# Minibinder variants against a HicB-like antitoxin

The target is a bacterial HicB-like antitoxin domain-containing protein.

Target sequence: MKTFGRIYRAIVEPDDPKGFVAILPAIPGLVAHGDSEETAVGLLRELLRNRLVQLEGAGQSLPEDNIQIVWDEEDEEAGAKLITVEV

Starting binder sequence: MYYIFIRRLRNGSFRVIVWIPDRDNPYNYPYIGIFIDRNGELREPSEYIVDVEEVDDGFWVTLDLYGDGVYDRIFIRVDDGDVTVEVDLNR

Predicted complex (target, then binder):
Amino acid sequence: MKTFGRIYRAIVEPDDPKGFVAILPAIPGLVAHGDSEETAVGLLRELLRNRLVQLEGAGQSLPEDNIQIVWDEEDEEAGAKLITVEV
Amino acid sequence: MYYIFIRRLRNGSFRVIVWIPDRDNPYNYPYIGIFIDRNGELREPSEYIVDVEEVDDGFWVTLDLYGDGVYDRIFIRVDDGDVTVEVDLNR
């Protein structure tokens, strides 16, 4: 299993009508769903790993996670969590 | 190609995420975050936002992604407690 030594922020929150969604703002379209936060995050990590492999294979630099994320108490009250994903 | 994700919070507020491909590097996607509060008002706009025009059913948001006066626009429709987004890129 290849490691990149990189950490990206992810948002995990309840999904409607049930389950959880995990999204990684630094990489467009990187979204995963699961029956639990752990499942959604685990799937997101695998999608991230695959995307980084694709980018390396295309000779592209890997994206940095320096994007501003709008976050306040309303996000937490809604059950959202801002976490880190290591690959 | 652009990507949109709308986070719908339980308190009635929204977080809109728009990824717009960099004009000069299609593998780079500037991230635009837009917050619509529970009263339907736009808050804490991204630094890329240079204008917001409120209309009957939403907001026209003007973006200066490159600092060169070539603007892109998005329309955020707020209707009966729901949000949708349309992107109008000047490219």

All structures here are modeled, and every effect on binding is a prediction, not a measurement.

## 1. R7M

Binder R7, on strand 1, lies against target I11 and E13 and forms salt bridges with E13 and D75. With R7M, binding would probably be compromised, so the starting design stays. Methionine still touches I11 and E13 but loses both salt bridges, which suggests that this acidic patch wants a polar partner.

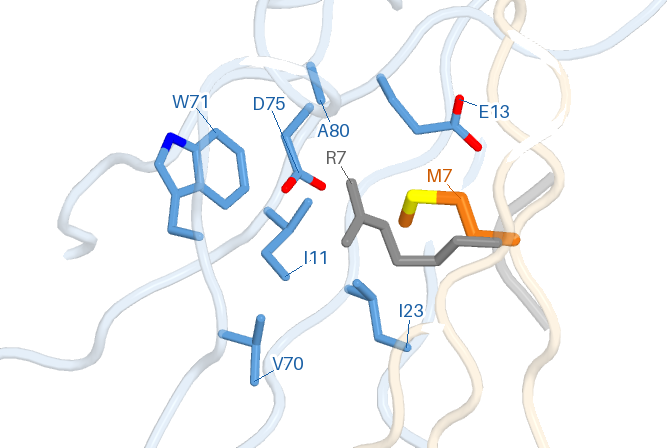
R7M beside target I11, E13 and D75, with the old side chain in gray, the new one in orange and target residues in blue. Here and below, any dashes link polar atoms that lie close in one sampled model; the text goes by what most predictions agree on, which may be fewer bonds.

## 2. R10Q

Binder R10, in the loop after strand 1, hydrogen-bonds to the backbone of target A78. The short version for R10Q: no predicted change in binding, and R10 stays. Glutamine only grazes A78, so that hydrogen bond appears to add little.

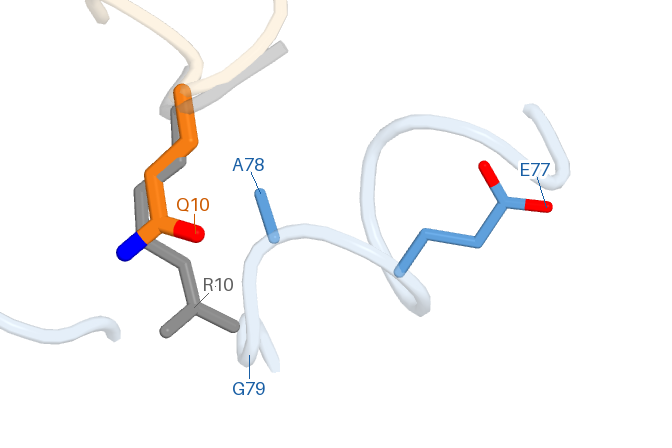
R10Q near target E77, A78 and G79.

## 3. Y31M

Binder Y31, on strand 3, rests on target P25, I67 and I69. The predicted affinity of Y31M comes out even with the starting design, and the mutation is not kept. Methionine loses I69 but holds P25 and I67, apparently covering enough of this nonpolar patch without a ring.

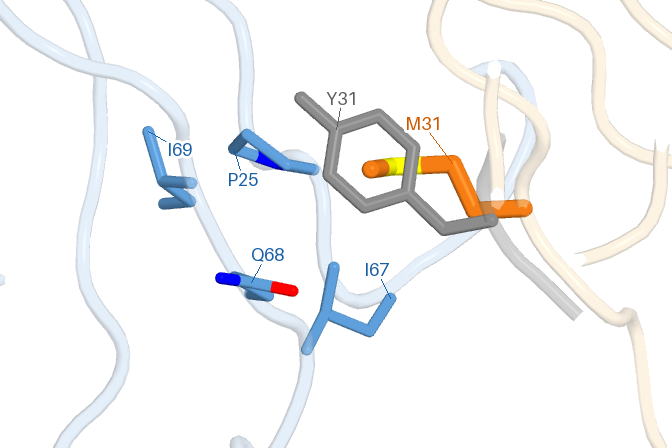
Y31M with target P25, I67 and I69.

## 4. R15L

Binder R15, on strand 2, forms salt bridges with target D72 and D75. The R15L variant is predicted to bind far more loosely than the starting design and is dropped. It has no reliable modeled placement, so its contacts cannot be read. A plausible cause is that leucine leaves the aspartates without their positive partner.

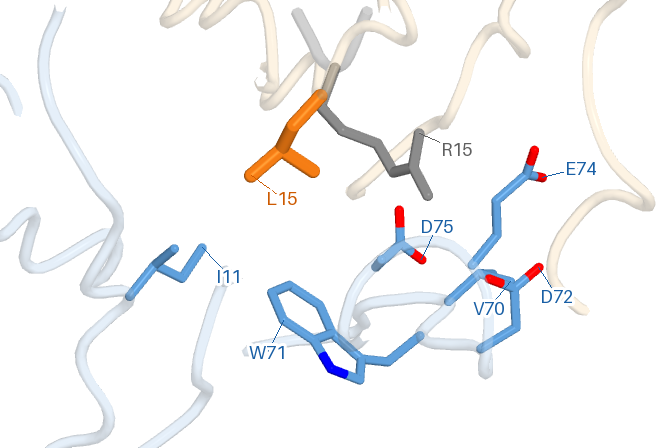
R15L near target I11, D72 and D75.

## 5. R15F

The same arginine, partner to target D72 and D75, now becomes phenylalanine. If this mutation were made, binding would probably be badly compromised, so R15 stays. The binding mode is again uncertain. Neither an aliphatic nor an aromatic side chain replaces arginine, pointing to a need for its charge or hydrogen bonding.

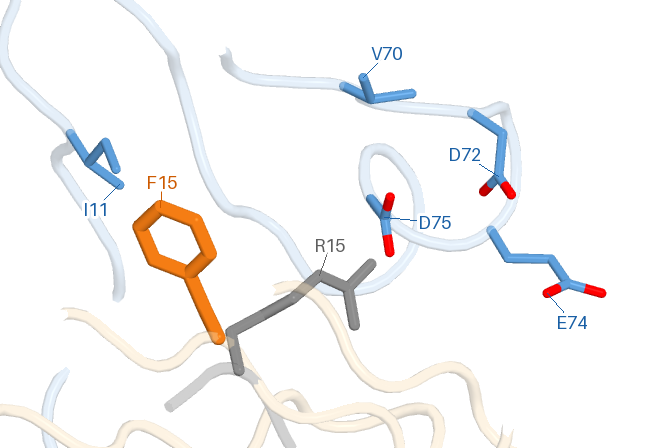
R15F near target D72, E74 and D75.

## 6. Y27H/F35D

Binder Y27, in a loop, contacts target L55 and Q60, while binder F35, on strand 3, just brushes target V70, D72 and E74. The short version for Y27H/F35D: much worse predicted binding, and neither mutation is kept. No dependable arrangement of the complex emerges. An aspartate near D72 and E74 could be repelled, but its effect cannot be separated from that of Y27H.

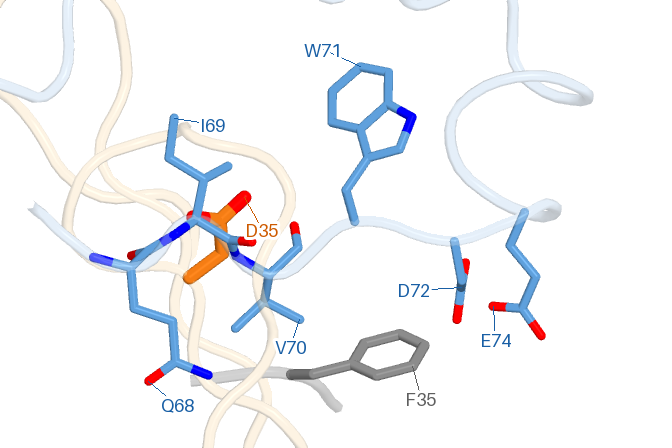
F35D near target V70, D72 and E74, with the variant laid onto the earlier design's pose.

## 7. Y3A

Binder Y3, on strand 1, sits against target P28 and G29. Set against the starting design, the predicted affinity of Y3A comes out even, and Y3 stays. Alanine hardly reaches P28, and binder W19 loses contact with target I23. The tyrosine ring seems dispensable.

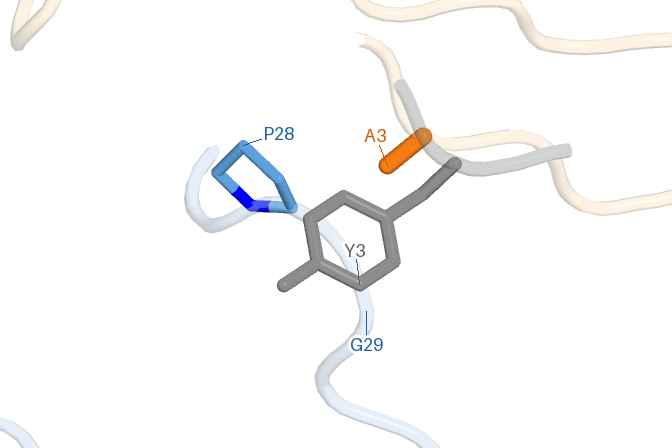
Y3A beside target P28 and G29.

## 8. W19I

Binder W19, on strand 2, covers target I23, P25 and P28 and hydrogen-bonds to the P25 backbone. W19I is expected to be a far looser binder than the starting design and is set aside. The variant cannot be placed on the target with confidence. Isoleucine lacks both the broad ring and its NH donor, and either loss could matter.

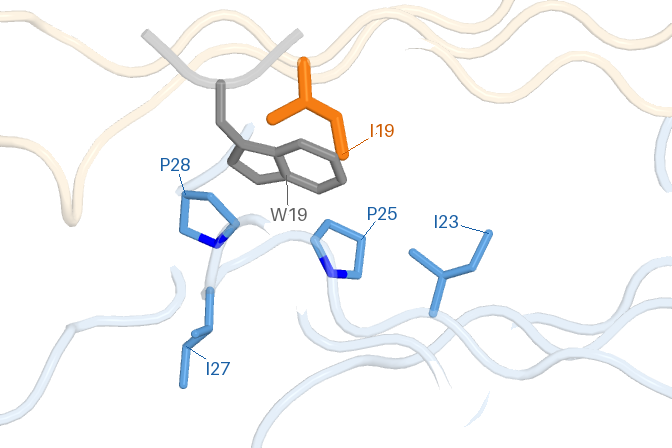
W19I with target I23, P25, I27 and P28.

## 9. Y3H

Histidine replaces binder Y3, the neighbor of target P28 and G29. With Y3H, binding would probably be unaffected, and the mutation is not adopted. Histidine keeps both contacts. Together with Y3A, this suggests a tolerant position.

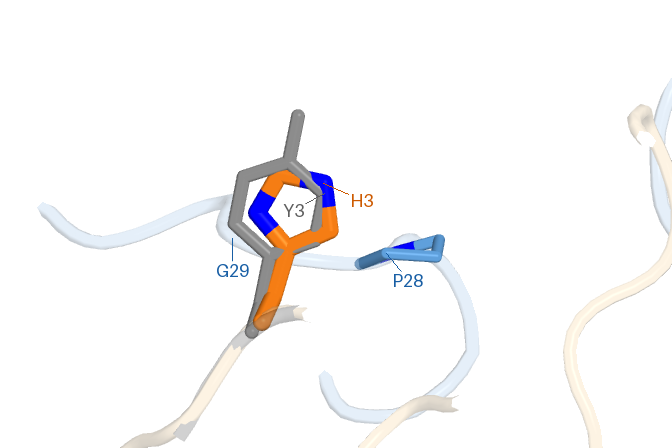
Y3H beside target P28 and G29.

## 10. F5L/F35L

Binder F5, on strand 1, lies on target V21, I23 and V31, while binder F35 only skims target V70, D72 and E74. The short version for F5L/F35L: much better predicted binding. This becomes the best design so far, and both mutations carry forward.

Binder L5 keeps target I23 and V31, and binder L35 settles against target E74. Binder L9, N11 and R15 gain contacts with target E13, A78 and I11, respectively, while binder W19 and Y31 lose their packing against target P25 and I69. The smaller side chains may let the sheet seat differently, though neither mutation can be credited alone.

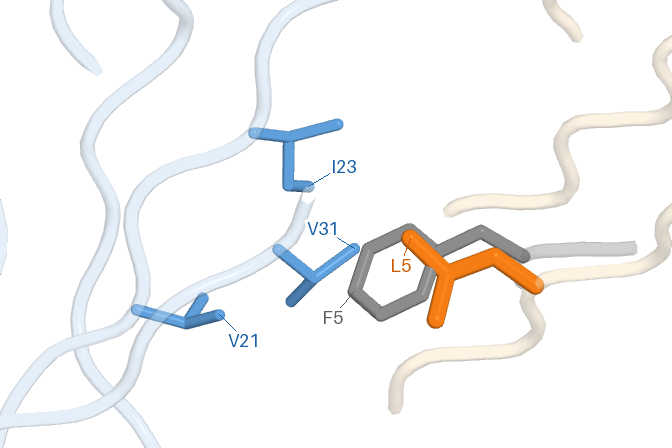
F5L with target V21, I23 and V31.

## 11. R8E

Binder R8, on strand 1, makes only marginal contact with target D16. The predicted affinity of R8E comes out even with the best design so far, and R8 stays. Glutamate makes no lasting target contact, which may be why reversing the charge costs nothing evident.

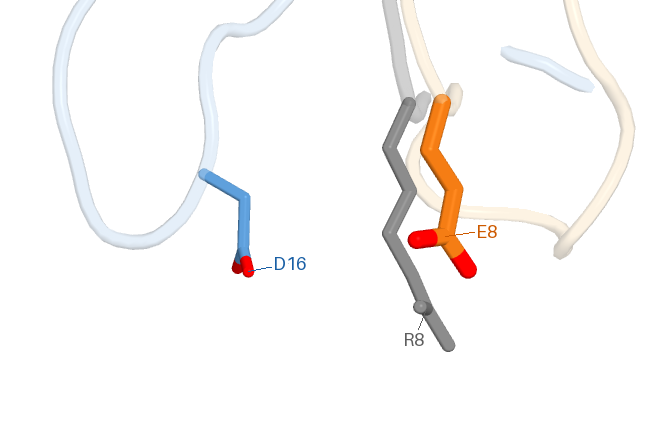
R8E near target D16.

## 12. W19T

Binder W19 now lies across target I23, P28 and G29 and still hydrogen-bonds to the P25 backbone. W19T is expected to bind far more loosely than the best design so far and is dropped. Threonine retains only P28. Binder I17 also loses target I23, and binder R38 and E47 lose backbone hydrogen bonds to target E74 and Q68. The large ring probably helps seat the wider interface.

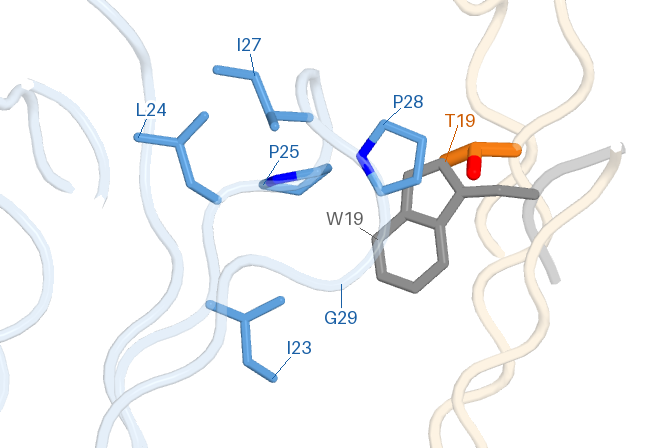
W19T with target I23, P25, P28 and G29.

## 13. L9R/W19Y

Binder L9, on strand 1, touches target E13 and A78, while binder W19 contacts target I23, P28, G29 and the P25 backbone. If L9R/W19Y were made, binding would probably suffer greatly, so neither is kept.

Binder R9 forms salt bridges with target E13 and D75, while binder R15 loses its bridge to E13. Binder Y19 keeps the backbone hydrogen bond and touches target P25 and P28, but not I23 or G29. Reduced coverage would fit the other W19 variants, although competition between the arginines could also contribute.

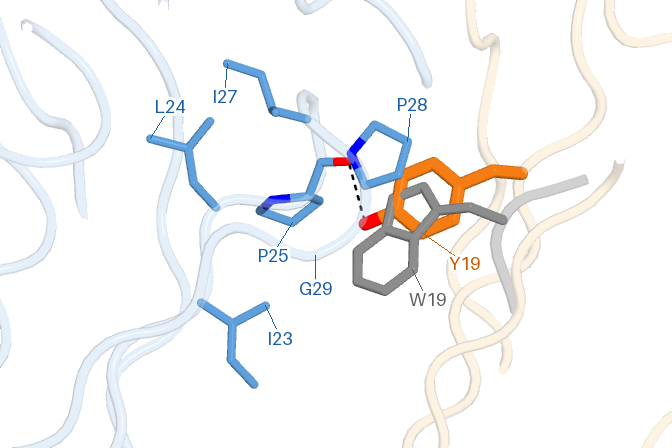
W19Y with target I23, P25, P28 and G29.

## 14. R38P

Binder R38, in a loop, forms salt bridges with target E74 and E77, and its backbone hydrogen-bonds to E74. The short version for R38P: much worse predicted binding, so R38 stays. The modeled complex is too uncertain to show new contacts. Proline removes the charge and the backbone NH and restricts the loop, any of which might be responsible.

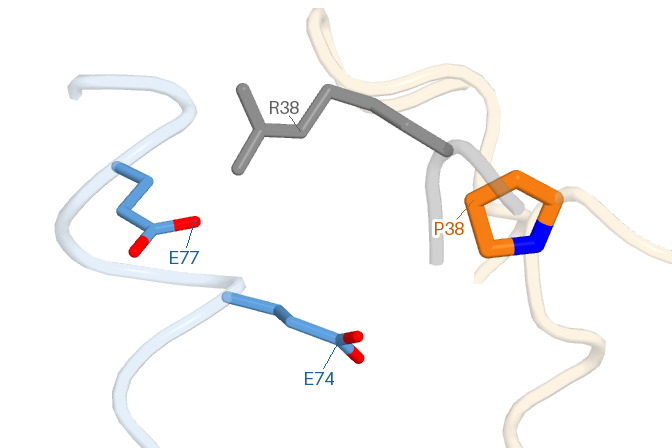
R38P near target E74 and E77.

## 15. R7H

In the best design so far, binder R7 touches target E13 and V21, forms salt bridges with E13 and D15, and hydrogen-bonds to the P14 backbone. The predicted affinity of R7H comes out ahead, and the mutation carries forward.

Histidine hydrogen-bonds to target E13 and D15 and fits against both and V21. Binder R8 gains a salt bridge and a backbone-to-backbone hydrogen bond with target D16, although binder N11 and R38 lose their bonds to target E74. Unlike methionine, histidine preserves polar contacts, and its shorter reach may draw strand 1 toward the target loop.

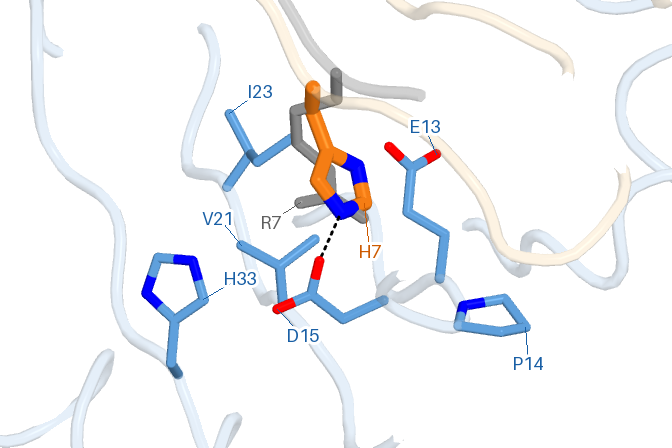
R7H with target E13, P14, D15 and V21.

## 16. P45K

Binder P45, in the loop after strand 4, scarcely contacts target V70. P45K is predicted to be a tighter binder than the best design so far and takes its place.

Lysine makes a backbone-to-backbone hydrogen bond with V70 and salt bridges with target D72 and D75. Binder E44 loses contact with V70, but also no longer sits near the like-charged D72. The gain plausibly combines a backbone NH, which proline lacks, with better charge matching.

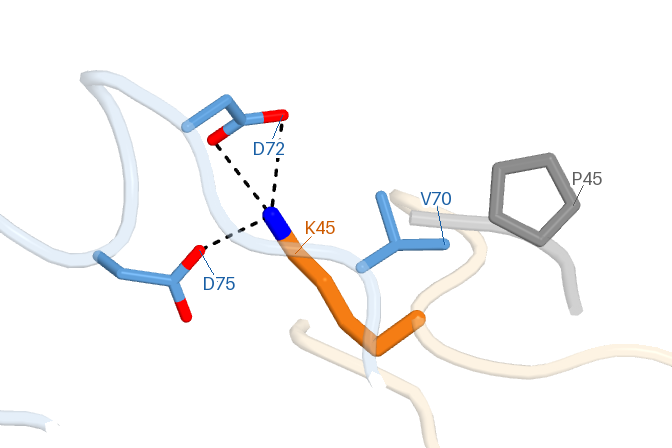
P45K with target V70, D72 and D75, with the old binder laid onto the new pose.

## 17. N11R

Binder N11, in a loop, hydrogen-bonds to the backbone of target E77 and touches A78. With N11R, binding would probably be unchanged, so N11 stays. Arginine keeps both contacts and adds target G79. Binder R10 gains contact with target P17, while binder R8 loses its salt bridge to target D16, so the changes may offset one another.

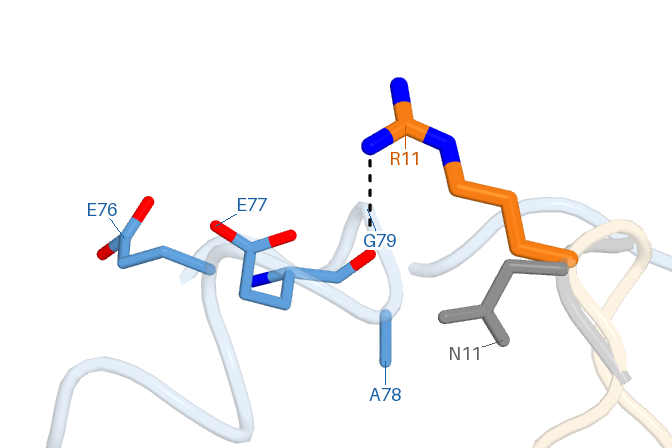
N11R near target E77, A78 and G79.

## What the target wants

The best design overall is F5L/R7H/F35L/P45K. It is predicted to bind far better than the start, with a confidently modeled interface.

Final binder sequence: MYYILIHRLRNGSFRVIVWIPDRDNPYNYPYIGILIDRNGELREKSEYIVDVEEVDDGFWVTLDLYGDGVYDRIFIRVDDGDVTVEVDLNR

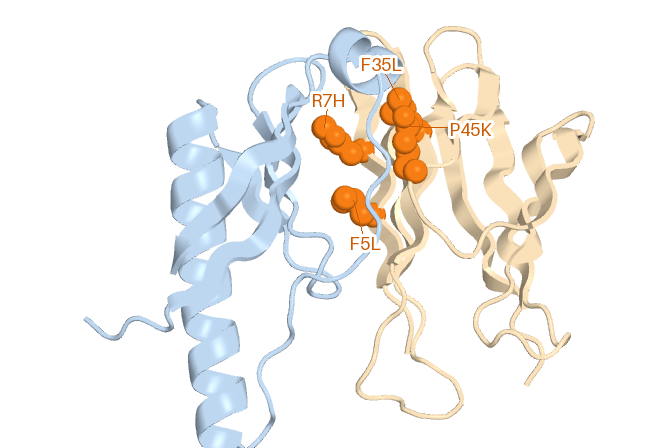
The final complex, with the target in pale blue, the binder in pale orange and the side chains that differ from the start as orange spheres.

The predictions favor tryptophan at binder position 19, covering the target surface around I23, P25 and P28 and bonding to the P25 backbone. They also favor leucines at binder positions 5 and 35, tested only as a pair, against target I23 and V31 and against E74.

Facing the target's acidic residues, they favor positive or hydrogen-bonding side chains: binder H7 for target E13 and D15, binder R15 for target E13 and D75, and binder K45 for target D72 and D75, with its backbone paired to V70.

They argue against smaller residues at binder position 19, nonpolar replacements at 7 or 15, proline at 38 or 45, and possibly an acid at 35. Binder positions 3, 8, 10, 11 and 31 appear tolerant of the mutations tried, although position 8 is tested only before it engages target D16.